Engineer: The target is an SRPBCC family protein from the Terrabacteria group.

Target sequence: MSIDIDAPPEAVWPYLVEPEKTMEWFTALKRFDWTSEPGGVGSTFYWLEEASGRQFNINFETTEWEPNRVFAYRMTDGDFFKSYDERWTIDEIPGGCRFTFNDHIVFPYGPIGWIIGYFAARNAATEGAEIRENLKRIVEAEAN

Starting minibinder: PYSKEVELVPDPDDDDDMLVKYIISDEDNEDSNIIIEVVIPGLKKADPKTKRAVYLLAKALAAA

A model of the two together, with the target as the first chain:
């Protein structure tokens, strides 16, 4: 899932890794706290994420860190998901950059996990496109 | 536009379970995927007819 942004990678990067900026565009994210020194492989952080009217606590560890290019992480502990892996990349292109969002999320068994997992799969493209458009709009406004 | 693929795969963490795997791809960017998996308890031990029924249901729901 990707979107082209008319701004350099350096303008996008803070919106991936600075909690207050991330929460401007990633509206499902209700809280984002670094729990170690921010940044670098092995750094840790906490999310409070909302899905289907429920809030979920997730602790992550950074697995890839290349400033202005790659931010990837995996869940180490949480109160709901069985696993949660994400990889955000920024690639230079003529006139700007391309932001790409890769997810691998495993939902637990049971009615709640099945319901939330089904709706996440059903709506992933549409909801993902909307929040990526939010990122594009915010970053481009700042760059101008 | 997006495409959705559905697979049944073994759960590597539990010998009795399978995962319904949803692969959501951007038709314009084949290198970018969203993978969502849901645990289906006990499905690995179910008969082939039941496995196929779960697969067909998941595929029909993904197409909606």
């Amino acid at each position: 899932m990707s979107i082209d942004i008319d701004a350099p990678p350096e303008a996008v990067w803070p919106y991936l890794v600075e909690p207050e900026k991330t929460m401007e565009w990633f509206t499902a994210l209700k809280r984002f706290d670094w729990t170690s020194e921010p940044g670098g492989v092995g750094s840790t952080f906490y999310w409070l994420e909302e899905a289907s009217g429920r809030q979920f606590n997730i602790n992550f560890e950074t697995t890839e860190w290349e400033p202005n290019r790659v931010f990837a992480y995996r869940m180490t502990d949480g109160d709901f998901f069985k696993s949660y892996d994400e990889r955000w990349t920024i690639d230079e292109i003529p006139g700007g950059c391309r932001f790409t969002f890769n997810d691998h999320i495993v939902f637990p068994y049971g009615p709640i996990g099945w319901i939330i997992g089904y709706f996440a799969a059903r709506n992933a493209a549409t909801e993902g496109a909307e929040i990526r458009e939010n990122l594009k709009r915010i970053v481009e406004a700042e760059a101008n | 536009p997006y495409s959705k693929e559905v697979e049944l795969v073994p759960d590597p963490d539990d010998d009795d379970d399978m995962l319904v795997k949803y692969i959501i791809s951007d038709e314009d960017n084949e290198d970018s995927n969203i993978i969502i998996e849901v645990v289906i308890p006990g499905l690995k031990k179910a008969d082939p007819k039941t496995k196929r029924a779960v697969y067909l249901l998941a595929k029909a729901l993904a197409a909606a």

Analyst: Every structure and binding outcome here is computed rather than measured.

Engineer: The first round is Y22F. Tyr22, in the binder's second strand, rests against the target's Ala121. Is the replacement predicted to harm or help the complex?

Analyst: Neither; it is roughly neutral, so the starting sequence remains the working design. Phe22 still meets Ala121, suggesting that this small, nonpolar helix residue needs no hydroxyl on the ring.

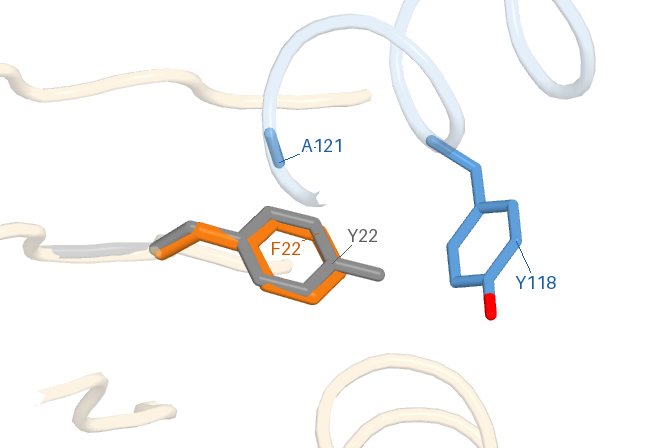
Y22F beside the target's Tyr118 and Ala121, with the old side chain gray, the new one orange and target residues blue. Each close-up shows one of several predicted models, with close polar atoms joined by dashes; a bond that most other predictions lack is treated as absent in the text.

Engineer: Next come D13Q and I35W. The binder's loop residue Asp13 forms a salt bridge with the target's Lys82. Ile35, in its third strand, pairs through the backbone with the target's Asp103 and Ile105 and touches His104. With only these differences, would predicted binding stay the same?

Analyst: No, it would decrease, and both are dropped. The variant cannot be placed reliably on the target. Losing the charge or crowding the paired strands with tryptophan could each be responsible.

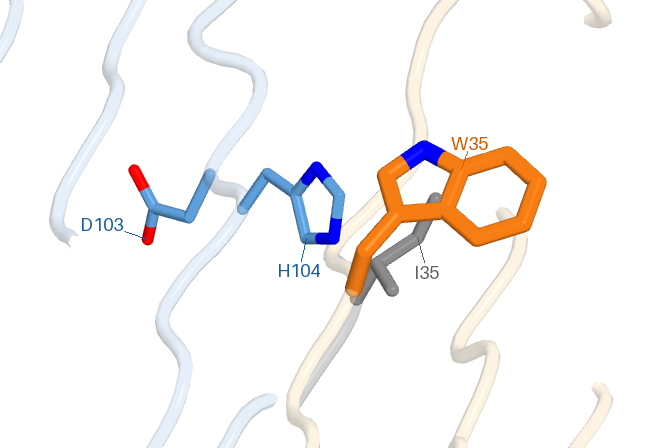
I35W with the target's Asp103 and His104.

Engineer: The binder's Val39, in the third strand, touches the target's Lys82 and Tyr109 and shares a backbone hydrogen bond with Phe107. Does V39P improve predicted recognition?

Analyst: No, recognition is about the same, and valine stays. Pro39 lies against the target's Phe107, Pro108 and Tyr109, and its backbone hydrogen bonds to Trp114. Proline has no amide hydrogen to donate, so the lost Phe107 bond may offset those gains.

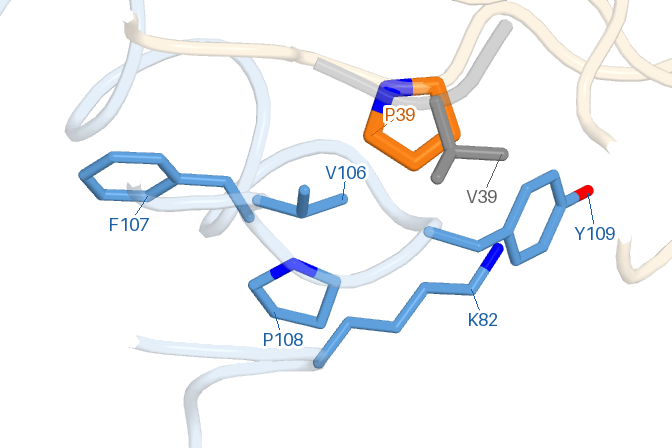
V39P with the target's Lys82 and Val106 through Tyr109.

Engineer: Now E37R, V39A and P41Y. The binder's Glu37 hydrogen bonds to the target's His104, touches Val106 and pairs with the backbone of Ile105 and Phe107. Our Val39 and the loop residue Pro41 both meet its Tyr109. Is this predicted to be a gain-of-binding variant?

Analyst: No, it loses binding and is set aside. No dependable pose emerges. Reversing a charge, shrinking a hydrophobic side chain and removing a loop's proline are all plausible causes.

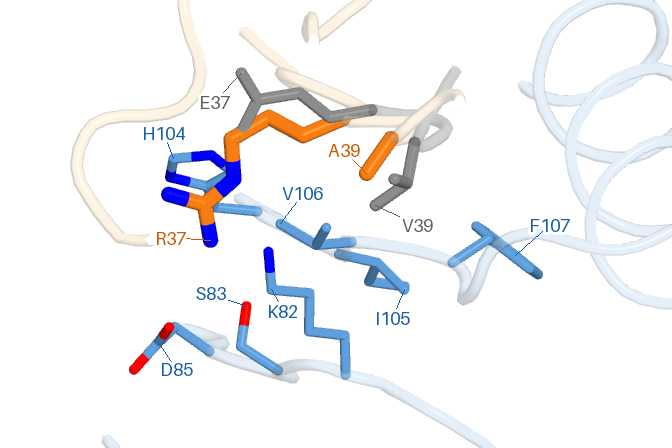
V39A and E37R laid onto the earlier design's pose, near the target's Lys82, His104, Val106 and Phe107.

Engineer: The binder's Val38, also in the third strand, contacts Trp114 on a target helix. How would V38I change the modelled interaction?

Analyst: It would strengthen it, so V38I enters the working design. Ile38 keeps Trp114 and reaches the target's Gly117. Glycine leaves room on a helix surface, which the extra carbon probably fills. Elsewhere, our Asp26 engages the target's Met1 and Ser2, while our Val39 loses its backbone bond to Phe107.

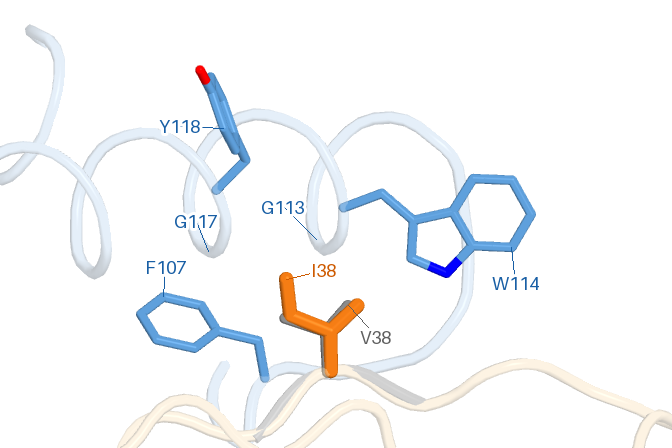
V38I with the target's Phe107, Trp114, Gly117 and Tyr118.

Engineer: Take Y2K with N33D. Tyr2, in the binder's first strand, touches the target's Ala125. Asn33, opening the third strand, makes backbone hydrogen bonds with the target's Asn102 and Asp103. Is the pair expected to be harmful or helpful?

Analyst: Harmful, so neither is kept. Lys2 touches the target's Met1 and Ala125, and Asp33 preserves the backbone bonds, so these contacts don't explain the decline. Losing the aromatic ring or adding negative charge near the target's Asp103 might contribute.

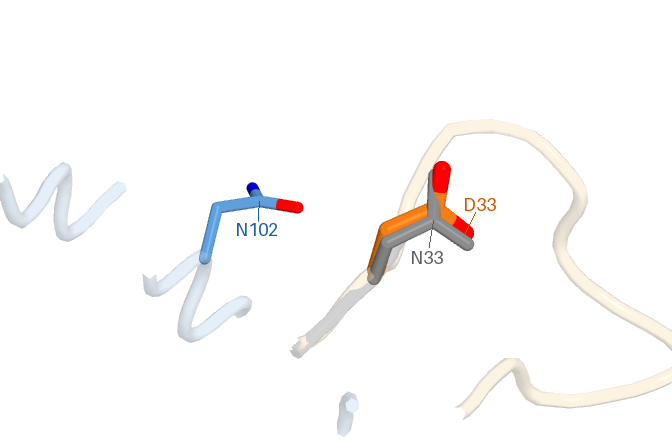
N33D beside the target's Asn102.

Engineer: What about Y22E and I38V? Our Tyr22 sits against the target's Ala121, and our Ile38 against Trp114 and Gly117. Would predicted binding hold steady?

Analyst: No, it would fall, and the working design stands. Glu22 only grazes the target's Tyr118, while Val38 just brushes Phe107 and Pro108. Reverting position 38 undoes an earlier gain, and a carboxylate probably suits Ala121 poorly, though its share is uncertain.

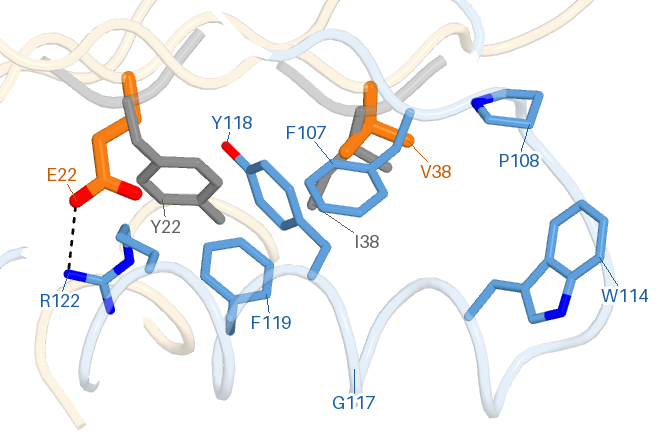
I38V and Y22E with target residues including Phe107, Pro108, Trp114 and Tyr118.

Engineer: V39P comes up again, now beside Ile38. Here our Val39 touches the target's Tyr109, and its backbone bonds to Trp114. Does predicted recognition improve?

Analyst: Yes, it improves, and Pro39 is carried forward. It keeps both contacts and adds the target's Phe107 and Pro108. Our Asp11 and Asp17 gain hydrogen bonds to Tyr109, although our Asp13 leaves Lys82. Valine had already lost its Phe107 backbone bond in this background, so proline may now add packing at less cost.

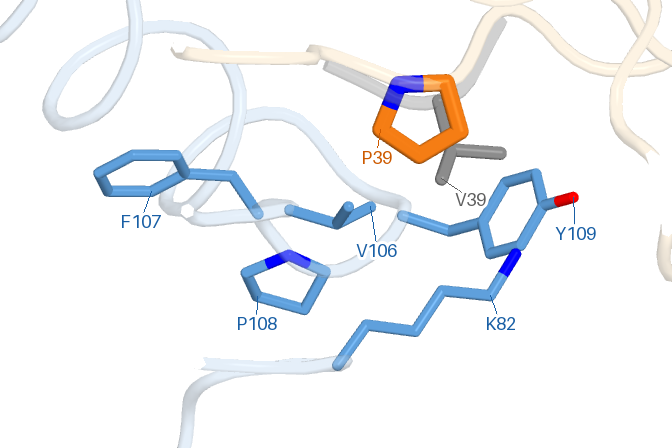
V39P near the target's Lys82, Phe107, Pro108 and Tyr109.

Engineer: Then D26E and N33S. Asp26, in the binder's second strand, touches the target's Met1 and hydrogen bonds to Ser2. Our Asn33 has its backbone bonds to Asn102 and Asp103. Should we expect a gain of binding?

Analyst: No, a loss is predicted, and both are left out. Each new residue keeps its predecessor's contacts, but our Ile24 loses its packing with the target's Met1, and our Ser32 its backbone pairing with it. That end of the interface may loosen, through either replacement.

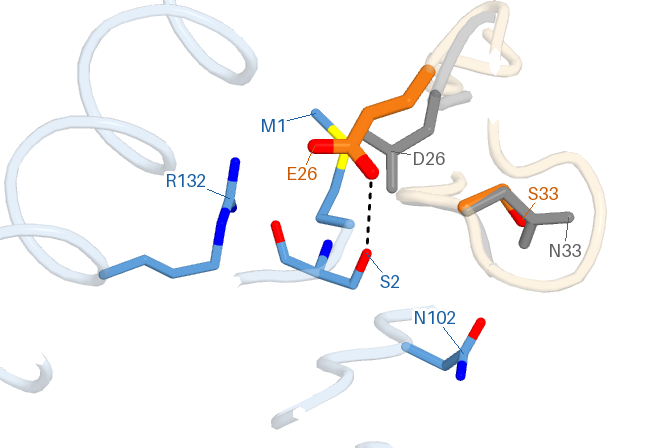
N33S and D26E with the target's Met1, Ser2, Asn102 and Arg132.

Engineer: Consider I36D and P41G. Our third-strand Ile36 nestles among the target's Phe107, Ala120 and Ala121, while our Pro41 meets Tyr109 and Trp114. How would they alter the predicted interaction?

Analyst: They would weaken it greatly, and are discarded. The variant has no trustworthy placement. Burying a charge in a nonpolar patch is likely costly, and glycine removes a ring while loosening the loop, but the effects cannot be separated.

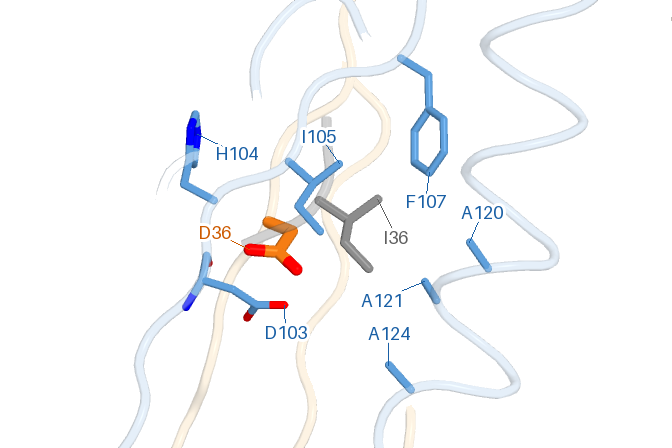
I36D among target residues including Phe107, Ala120, Ala121 and Ala124.

Engineer: Asp15 lies in a binder loop with no lasting target contact. Is D15P modelled as harmful or helpful?

Analyst: Neither, so Asp15 stays. Pro15 also makes no consistent contact, which probably explains why it matters so little.

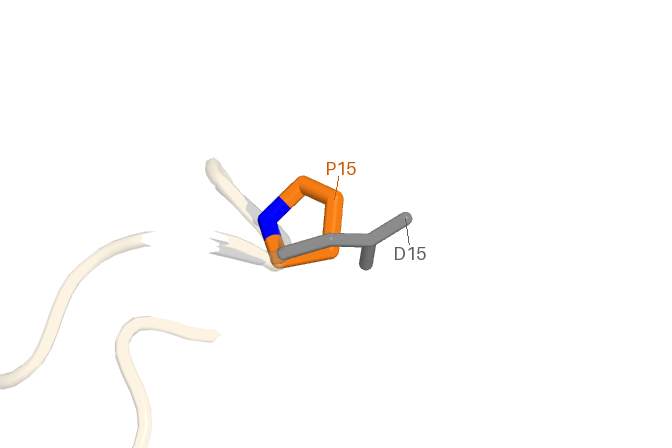
D15P, with no target residue close enough to be drawn.

Engineer: Now D31Y, S32I and I35F. In the loop before our third strand, Asp31 grazes the target's Asn102 and Ser32 hydrogen bonds to the backbone of Met1. Our Ile35 pairs with Asp103 and Ile105 beside His104. Would computed binding be unchanged?

Analyst: No, it would drop sharply, and none is kept. No reliable pose is found. Larger hydrophobic residues may disrupt the polar loop or crowd the strand pairing. Both variants with an aromatic at position 35 fare badly, but neither isolates it.

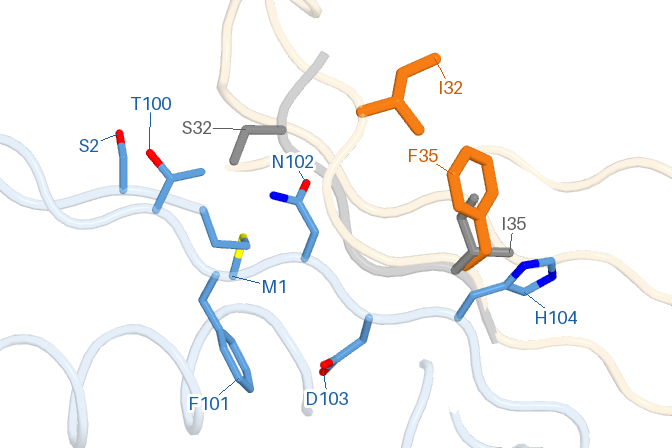
I35F and S32I with the target's Met1, Ser2 and Thr100 through His104.

Engineer: In the working design, Tyr2 touches the target's Met1 and Ala125 and hydrogen bonds to Arg132. Does Y2N give better predicted recognition?

Analyst: No, recognition worsens, so tyrosine stays. Asn2 retains only Met1. It is probably too short to span the gap to the target helix, and it lacks the ring's broad packing surface.

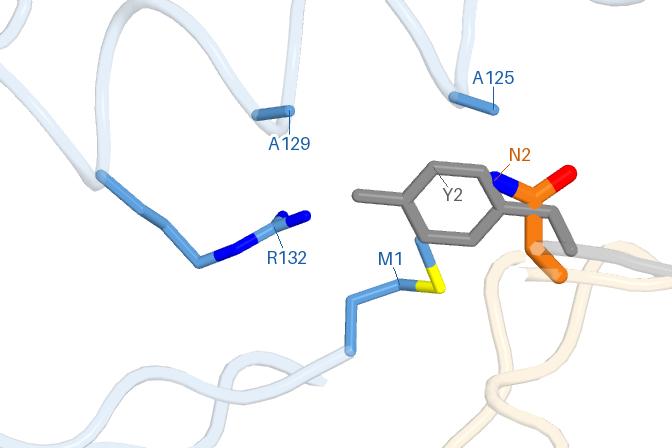
Y2N with the target's Met1, Ala125, Ala129 and Arg132.

Engineer: Y22F and N33S return with L61V. Our Tyr22 meets the target's Ala121, and our Asn33 bonds to Asn102 and Asp103. Leu61, on the binder's helix, touches the target's Tyr118 and bonds to it through the backbone. Does this count as a predicted gain of binding?

Analyst: Yes, and all three join the working design. Phe22 touches the target's Tyr118 and Ala121, Val61 meets Tyr118 and Arg122, and Ser33 keeps the backbone bonds. Our Ile38 also reaches Tyr118, our Ala64 meets Arg122, and our Asp13 regains Lys82. Closer packing around Tyr118 may explain the gain, but no single replacement earns the credit. Y22F alone was neutral earlier, and N33S was part of a losing pair.

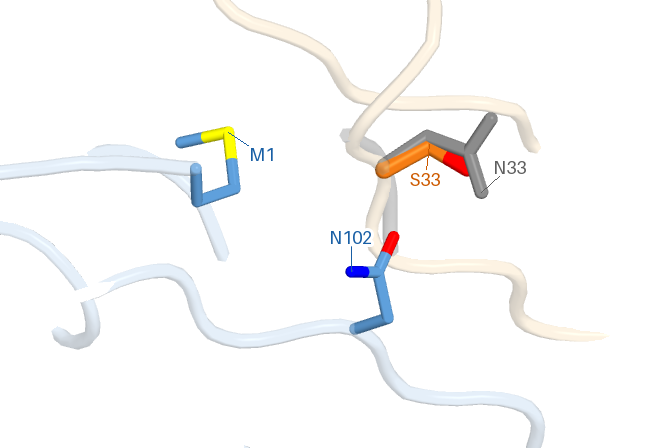
N33S with the target's Met1 and Asn102.

Engineer: Next, D26E with K44S. Our Asp26 touches the target's Met1 and bonds to Ser2's backbone, while our loop residue Lys44 has no regular partner. What happens to the modelled interaction?

Analyst: It likely wouldn't change, and neither is adopted. Glu26 adds a further hydrogen bond to Ser2 and a salt bridge with the target's Arg132, while Ser44 finds no steady contact. Our Val61 loses Arg122. An exposed salt bridge may bring little, since water competes for both charges.

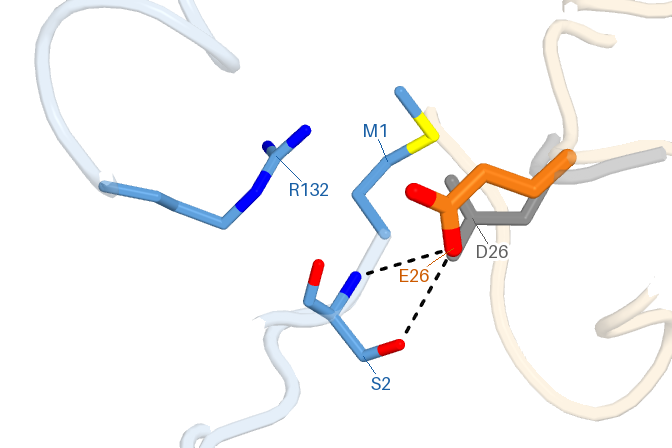
D26E with the target's Met1, Ser2 and Arg132.

Engineer: And D11E with E37Q? Our loop residue Asp11 forms a salt bridge with the target's Lys82 and a hydrogen bond with Tyr109. Our Glu37 bonds to His104, touches Val106 and pairs with Ile105 and Phe107. Harmful or helpful in the prediction?

Analyst: Helpful, and both are kept. Glu11 holds the salt bridge but loses Tyr109, and Gln37 keeps every contact glutamate had. The contacts don't explain the gain, and either replacement could be responsible.

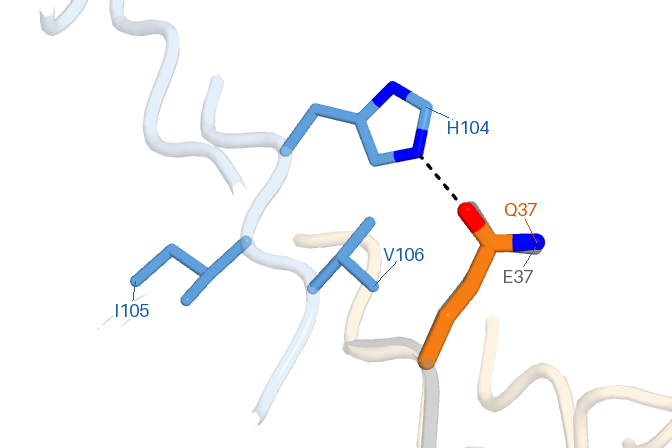
E37Q with the target's His104, Ile105 and Val106.

Engineer: Which design is best overall?

Analyst: That one, carrying D11E, Y22F, N33S, E37Q, V38I, V39P and L61V. It is predicted to bind far better than the start, with a confidently modelled interface.

Final sequence: PYSKEVELVPEPDDDDDMLVKFIISDEDNEDSSIIIQIPIPGLKKADPKTKRAVYLLAKAVAAA

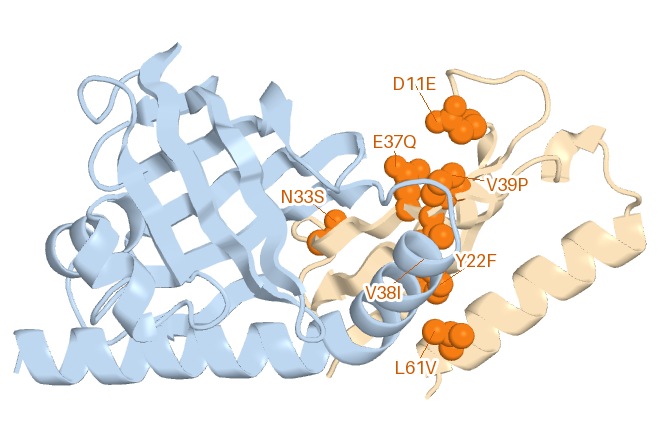
The final complex, with the target pale blue, the binder pale orange and side chains that differ from the start as orange spheres.

Engineer: So what does this target want from a binder?

Analyst: The predictions favor a strand, binder positions 33 to 37, that pairs with the target's backbone from Asn102 to Phe107. Along it, they favor isoleucines at 34 to 36 and a hydrogen-bonding side chain such as Gln37 beside the target's His104. The clearest individual gains come from Ile38, reaching the target's Trp114 and Gly117, and then Pro39, against Phe107 through Tyr109.

Around that strand, they favor tyrosine at binder position 2 by the target's Met1 and Ala125, an aromatic at 22 over Ala121, and nonpolar packing from 61 against Tyr118. The best design also keeps an acidic residue at 11 near the target's Lys82, and Pro41 against Tyr109 and Trp114.

The predictions disfavor shortening binder positions 2 or 38. With less certainty, because these replacements came in combinations, they argue against acids at 22 or 36, aromatics at 35, arginine at 37, bulky hydrophobic residues at 31 and 32, and giving up Pro41.